# Nanobody swaps against a HigB family toxin

A glutamate sits beside an arginine on one strand of this site, a pair of opposite charges among valines, leucines and an isoleucine. The target is a type II toxin-antitoxin system HigB family toxin from Pseudanabaena, and the binder is a nanobody. All structures and outcomes here are model predictions, untested by experiment.

Target sequence: MNIIFSRKLENFYANHPKSKNLLRSWSKRIQNISPKHFVELREFFQQADQVGELTVFNIGSNYRLIAQIDYESQKIIIREVLPHKEYERSKWKKQ

Starting nanobody: EVQLVESGGGVVQPGGSLRLSCVASRITSSLPLMAWYRQTPGNQRDWLATILSSGSKYYADSVKGRFTVSRDNAKNTVYLQMNSLRPEDTALYYCRDGYYGYWGQGTLVTVSS

Computed backbone of the complex, before any changes:
């Protein structure tokens, strides 16, 4: 698929260096697949979730990527890349 | 675990308005993706609107122009302003944390004359 707004990935890992290799790996995988619908996408990304028009990807355990996918045109539009607060969540669960 | 509590449901006449609230608790920071759904008996939950922590907003075609999602990050609250309500908007309305996947308990909206 063709990635739209790929500059958002570069901007994110400039401020989150541990995400760089994970995001580059995600980008390469996305570019090498041509899923026709969400069910087929999940064969490559088993933890992907669909929330209306948005698709949420797990980027390792510590990050999330939010995109819109146009399967007909094979375009994936990056909306946001966000840190995941898994450490803080685990800390709350232990208390 | 994240806890979500919806409120603001009630009975309203056709053409009326309601504002729903969803308060998130037991969180360490603002939730990055919050969504509204609704459900009628015997049917699956229908997505209505999504708001990101950035303020970006997304709507289902069925509610565009009538519903507005918003958030107050200081209060960890997401709102759904529903205008020009119709009898087919009668449903149990849920908020969802699209980041961790938690659901609220729902708040009932009834649109009838």
């Amino acid at each position: 698929m063709n990635i739209i707004f790929s500059r958002k990935l570069e901007n994110f890992y400039a401020n989150h260096p541990k995400s760089k290799n994970l995001l580059r790996s995600w980008s390469k995988r996305i570019q090498n697949i041509s899923p026709k619908h969400f069910v087929e996408l999940r064969e490559f990304f088993q933890q992907a979730d669909q929330v209306g028009e948005l698709t949420v990807f797990n980027i390792g355990s510590n990050y999330r990527l939010i995109a819109q996918i146009d399967y007909e045109s094979q375009k994936i539009i990056i909306r946001e890349v966000l840190p995941h607060k898994e450490y803080e969540r685990s800390k709350w669960k232990k208390q | 675990e994240v806890q979500l509590v919806e409120s603001g449901g009630g009975v309203v006449q056709p053409g009326g308005s309601l504002r729903l609230s969803c308060v998130a608790s037991r969180i360490t920071s603002s939730l990055p993706l919050m969504a509204w759904y609704r459900q009628t008996p015997g049917n699956q939950r229908d997505w209505l609107a999504t708001i990101l922590s950035s303020g970006s907003k997304y709507y289902a075609d069925s509610v565009k122009g009538r519903f507005t999602v918003s958030r107050d990050n200081a209060k960890n609250t997401v709102y759904l302003q529903m205008n020009s309500l119709r009898p087919e908007d009668t449903a149990l309305y849920y908020c969802r944390d699209g980041y961790y996947g938690y659901w609220g308990q729902g708040t009932l909206v009834t649109v009838s004359s």

Numbering runs sequentially along each chain, without an antibody scheme. Initially, binder L33 and L52 rest against target I66, binder S54 hydrogen-bonds to target E80, and binder R96 pairs with target D49. Binder Y99 and Y100 meet target H84. Each candidate is compared with the parent sequence, the best design up to that point, and every swap is in the binder.

## G98→V

For the G98→V candidate, the predicted strength of binding grows. In CDR3, glycine only grazes target D49, V51 and V56, whereas valine packs against V51. A branched hydrocarbon probably covers nonpolar surface that glycine leaves open. Binder W47 also gains target V51 and loses E53, while binder L33 moves from target V51 to V56. This becomes the parent sequence.

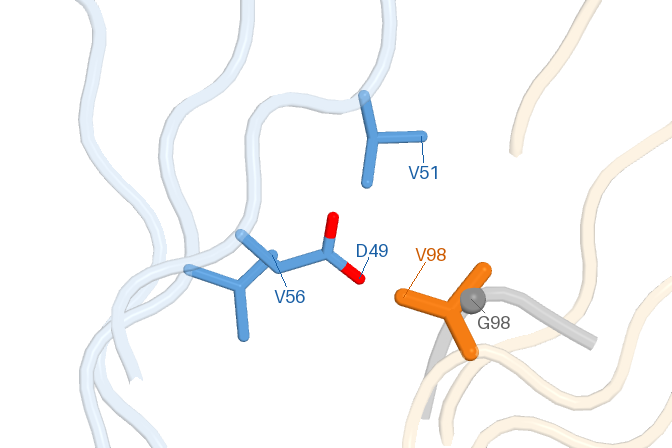
G98→V with target D49, V51 and V56, showing the old side chain in gray, the new in orange and target residues in blue. Each close-up shows one of several predicted models, with close polar atoms joined by dashes; the discussion ignores those that don't recur across predictions.

## L33→E and S56→Y

This candidate's predicted binding falls far below that of the parent sequence, which stays. Binder L33 in CDR1 lies against target V56 and I66, and binder S56 in CDR2 brushes target E80. The candidate has no reliable placement. Burying a carboxylate among hydrocarbons is plausibly costly, though the bulky tyrosine may contribute.

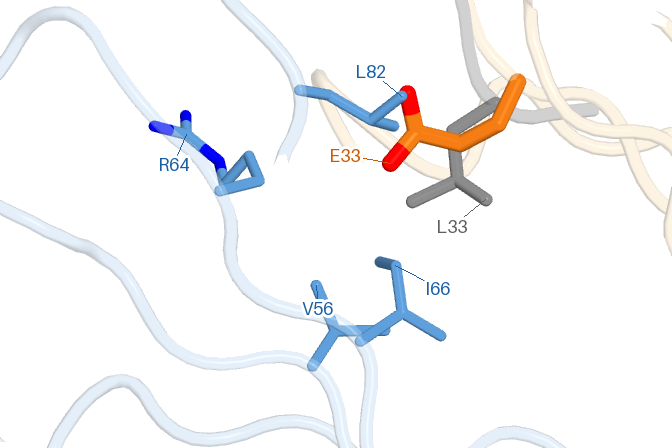
L33→E, overlaid on the earlier pose, with target V56, R64, I66 and L82.

## K57→T and V98→I

For predicted binding, K57→T with V98→I is neutral, and neither is kept. Binder position 57 in CDR2 makes no lasting contact either way. Isoleucine packs on target V51 just as valine does, suggesting that either branched side chain serves. Binder R26 picks up target W92 without evident benefit.

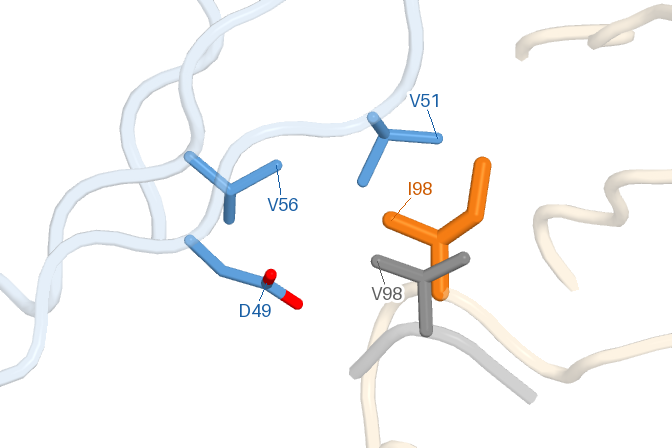
V98→I with target D49, V51 and V56.

## T50→D, L52→Y and Y102→F

These swaps leave the nanobody a much weaker predicted binder, and are dropped. In the parent sequence, CDR2 residues T50 and L52 pack on target L54 and E80 respectively, while CDR3's Y102 has no steady partner. The model cannot place the candidate with confidence. A charge beside leucine or an oversized ring could each be responsible.

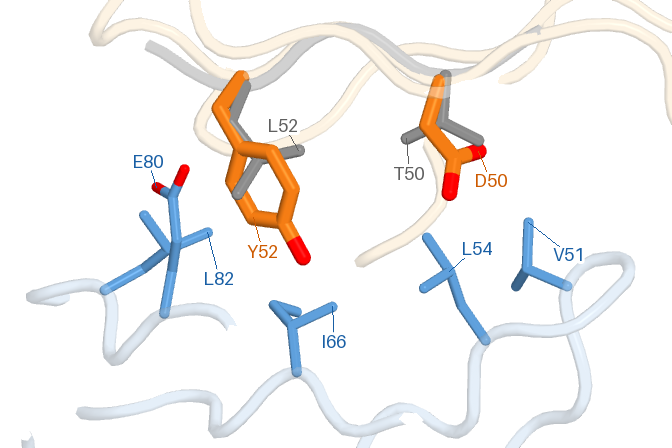
L52→Y and T50→D, overlaid on the earlier pose, with target V51, L54, I66, E80 and L82.

## Y100→D and G101→D

With this CDR3 pair, modelled binding strengthens. Binder Y100 packs on target H84 and hydrogen-bonds to it and to the K85 backbone. D100 instead forms a salt bridge with K85, while binder position 101 stays free of steady contacts. The nanobody shifts, bringing its S30 against target E88 and W92 and its N73 against W92, as its Y99 stops packing on target H84. Charge pairing may help, but neither swap is isolated. Both enter the parent sequence.

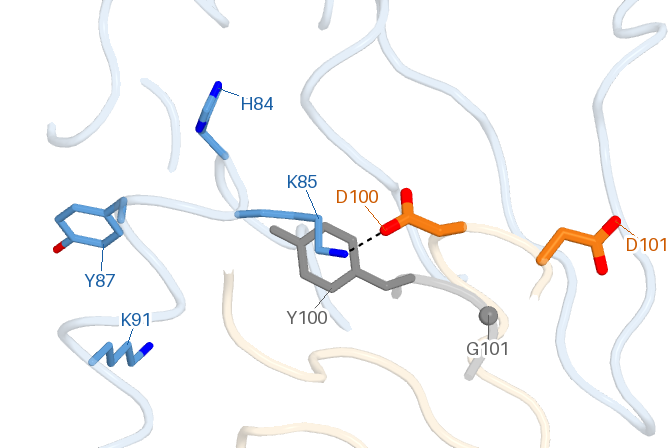
Y100→D and G101→D with target H84, K85, Y87 and K91.

## I27→K, A35→M and Y58→F

The candidate is predicted to underperform the parent sequence by a wide margin, and is set aside. In CDR1, I27 and A35 lie just within reach of target R89 and V51 respectively; in CDR2, Y58 rests on target L54. No dependable complex emerges. Lysine might repel the arginine, or methionine crowd the interface, but these effects cannot be separated from the lost hydroxyl.

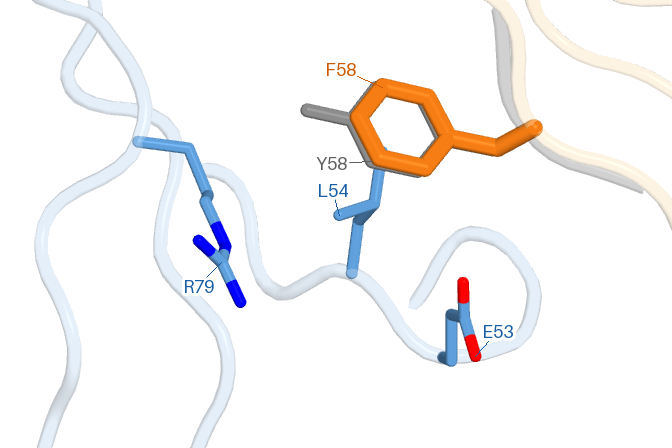
Y58→F, overlaid on the earlier pose, with target E53, L54 and R79.

## S29→F and D101→G

For expected binding, this pair is neutral, so the parent sequence stands. In CDR1, S29 hydrogen-bonds to target K85; phenylalanine gives up that bond and packs along K85 and R89. Binder S30 loses target E88, and binder N73 loses target W92. Gains and losses may cancel. Binder position 101 again has no steady partner.

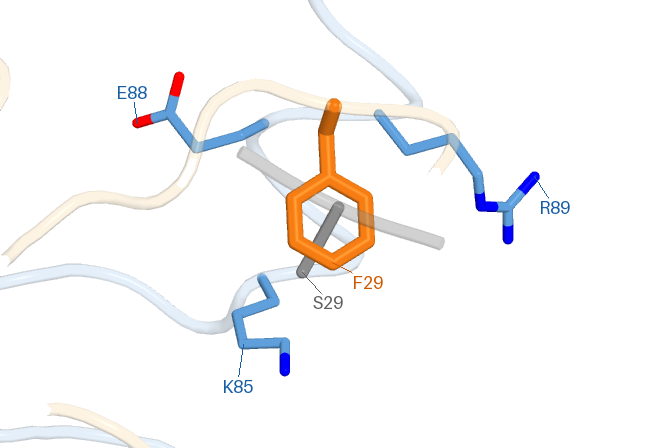
S29→F with target K85, E88 and R89, with the old binder overlaid on the new pose.

## L52→I, S53→T and Y99→H

Together these make a weaker predicted binder and are not retained. Binder I52 adds target I66 to its E80 contact, but T53 loses the serine's hydrogen bond to target E88. Binder Y99 packs on target R64, L82 and K85, with hydrogen bonds to the N62 and P83 backbones and from its own backbone to R64. Histidine only packs on R64 and H84. Binder S30 and N73 also leave target W92. The losses may outweigh the added packing.

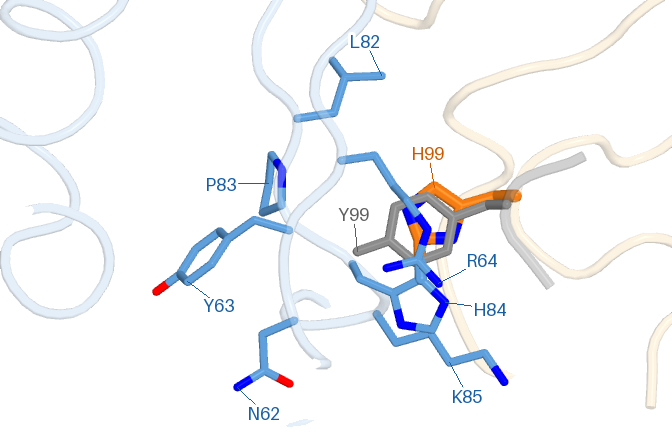
Y99→H with target N62, Y63, R64, L82, P83, H84 and K85.

## S29→Q

For the S29→Q candidate, the computed strength of binding persists. Glutamine loses the serine's hydrogen bond and packing with target K85, and binder D100 also stops packing on that lysine. These contacts therefore seem dispensable in this setting. The parent sequence keeps serine.

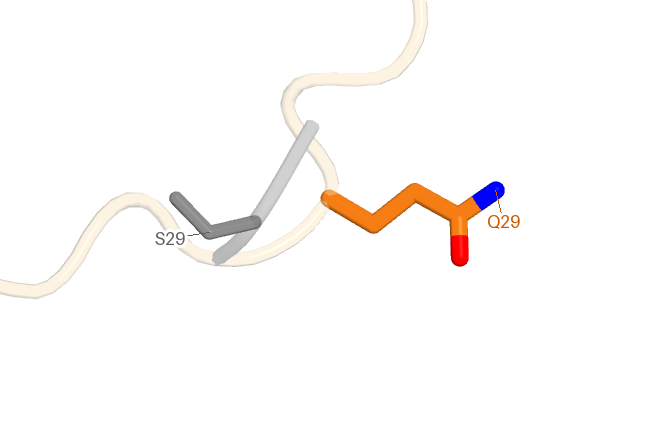
S29→Q with the old binder overlaid on the new pose and no target residue near enough to draw.

## S30→D and L52→R

Predicted binding trails the parent sequence badly, and both swaps are discarded. Binder D30 loses the serine's packing on target E88, R89 and W92 and its bond to the R89 backbone. Binder R52 adds a salt bridge to target E80, but the nanobody moves, and its S54 and S56 lose their hydrogen bonds to that glutamate. The new charge pair apparently cannot repay the disruption.

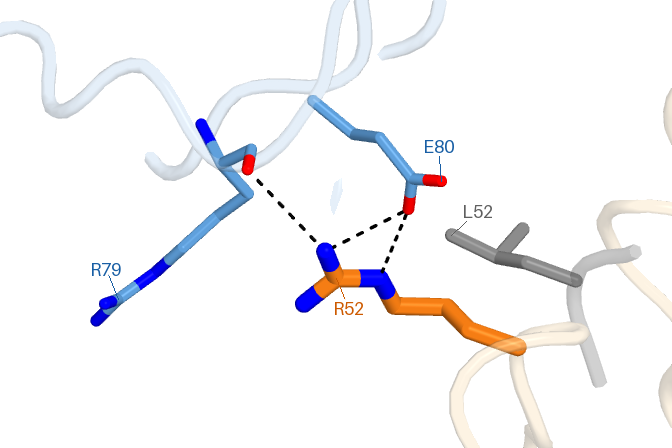
L52→R with target R79 and E80.

## L52→K and G55→N

For modelled binding, this CDR2 pair is strongly detrimental, leaving the parent sequence unchanged. Binder L52 packs on target E80 and G55 has no steady contact; after the swaps, the docking is uncertain. A long, charged side chain may fit poorly at 52 despite the nearby acid, although replacing glycine could also strain the loop.

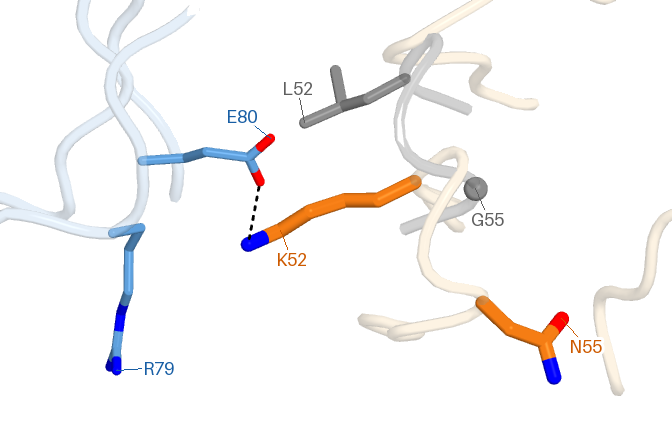
L52→K and G55→N with target R79 and E80.

## L52→I

L52→I leaves the nanobody a stronger predicted binder. Leucine packs on target E80, while isoleucine also reaches I66 and L82. Branching nearer the backbone seems to fit this nonpolar patch better, which suggests that the earlier loss with L52→I came from its companion swaps. Binder S29 gains target E86, and binder D100 stops packing on target K85. Isoleucine joins the parent sequence.

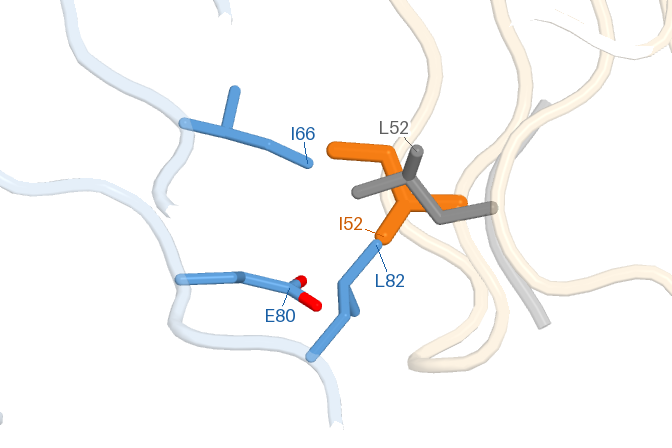
L52→I with target I66, E80 and L82.

## S56→L and Y58→R

With these CDR2 swaps, predicted binding holds level, and neither is adopted. Binder L56 loses the serine's hydrogen bond to target E80. Binder R58 trades packing on target L54 for a salt bridge with E53, but also approaches the like-charged target R79. Attraction may be offset by repulsion and lost contacts.

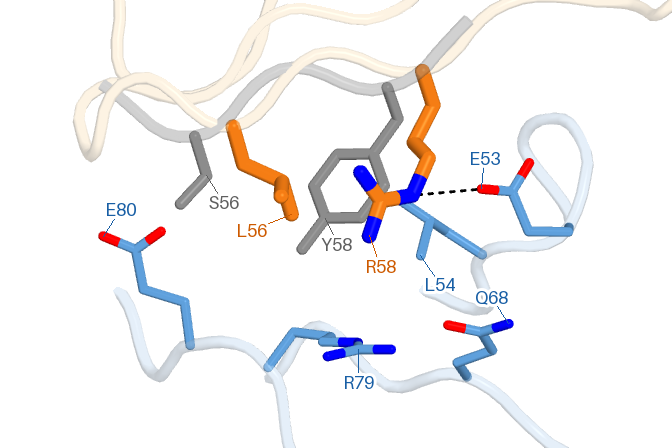
Y58→R and S56→L with target E53, L54, Q68, R79 and E80.

## T50→G

The T50→G candidate greatly underperforms the parent sequence in predicted binding, so threonine stays. Glycine removes the packing on target L54 and the nanobody resettles: its L33 moves from target V56 to L54, and its S56 loses the bond to target E80. A side chain at 50 probably helps seat CDR2 against the target's strands.

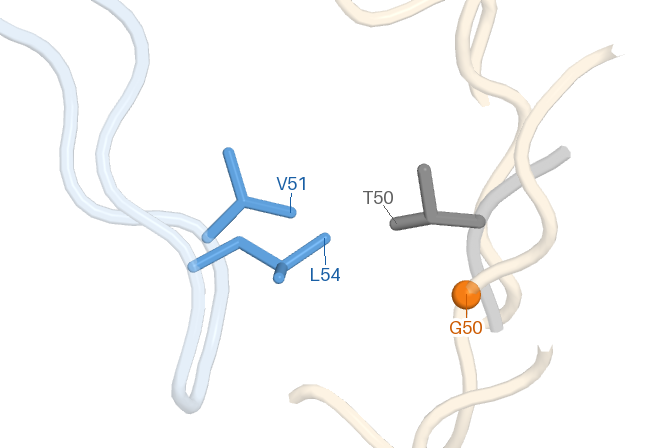
T50→G with target V51 and L54.

## Y99→D

For predicted binding, Y99→D is severely detrimental and is not carried forward. Aspartate makes a salt bridge with target R64 and touches H84, but surrenders the tyrosine's hydrogen bonds and its packing on R64, L82 and K85. A short, charged side chain likely covers too little of this surface and is costly to strip of water.

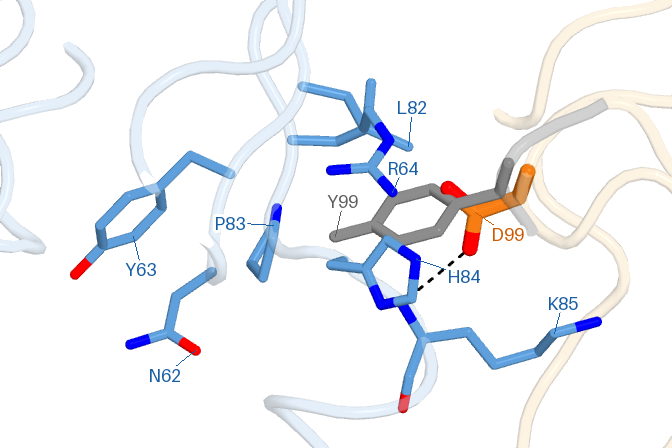
Y99→D with target N62, Y63, R64, L82, P83, H84 and K85.

## T28→I, D97→V and V98→G

This combination yields a far weaker predicted binder, and the parent sequence remains. In CDR1, I28 loses the threonine's faint contact with target E86 and E88. In CDR3, V97 loses the aspartate's salt bridge to target K85, and G98 no longer packs on target V51. The nanobody shifts. Undoing G98→V plausibly explains part of the decline, though the lost bridge may matter too.

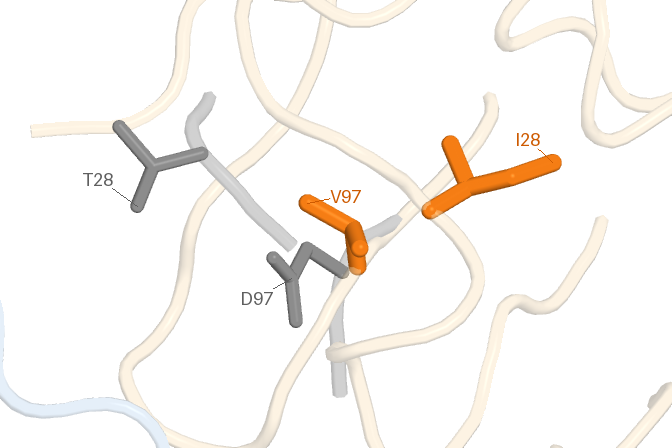
T28→I and D97→V with the old binder overlaid on the new pose and no target residue within drawing range.

## S29→Q, T50→V and Y99→L

For this candidate, the predicted strength of binding grows, and all three swaps are kept. Binder Q29 replaces packing on target K85 and E86 with a bond to the K85 backbone. Binder V50 packs on target V51 in place of L54. Binder L99 gives up the tyrosine's hydrogen bonds but packs on target R64 and H84.

The nanobody shifts, letting the backbones of its S53 and S54 hydrogen-bond to target E80, while its I52 leaves target I66. Nonpolar packing and the new bonds may explain the gain, but no swap can claim it alone. S29→Q by itself was neutral in an earlier parent sequence.

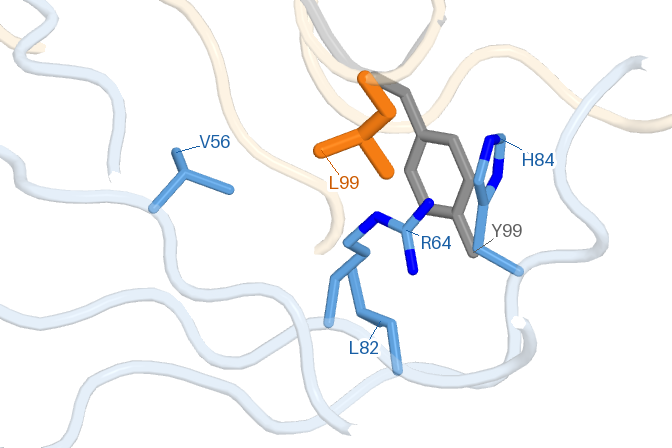
Y99→L with target V56, R64, L82 and H84, with the old binder overlaid on the new pose.

## The resulting design

That candidate is the best overall, with a confidently modelled interface and much stronger predicted binding than the start. It carries S29→Q, T50→V, L52→I, G98→V, Y99→L, Y100→D and G101→D.

Final nanobody: EVQLVESGGGVVQPGGSLRLSCVASRITQSLPLMAWYRQTPGNQRDWLAVIISSGSKYYADSVKGRFTVSRDNAKNTVYLQMNSLRPEDTALYYCRDVLDDYWGQGTLVTVSS

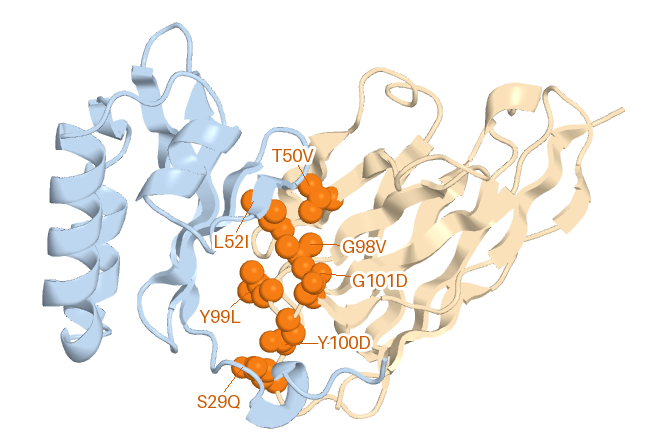
The final complex, with the target in pale blue, the binder in pale orange and side chains that differ from the start as orange spheres.

## What this target wants

The predictions favor compact, branched side chains against the target's strands. Target V51 is covered by binder W47, V50 and V98, while binder L33 meets target I66 and binder P32 meets target L82. The clearest single-swap evidence supports valine at binder position 98, isoleucine at 52 and retaining a side chain at 50. Position 99 appears to suit a sizeable uncharged residue, tyrosine or leucine, beside target R64.

Polar contacts surround this packing. Target E80 accepts hydrogen bonds from the binder backbone at 53 and 54, target D49 pairs with binder R96, and target H84 bonds to binder D100. Binder positions 29, 57 and 101 look more tolerant.

The predictions argue against glycine at binder positions 50 and 98 and aspartate at 99. Charges at 33, 50 or 52, and tyrosine at 52, are also suspect, though they appear only in combined swaps. Above all, they favor preserving close packing over trading it for a salt bridge.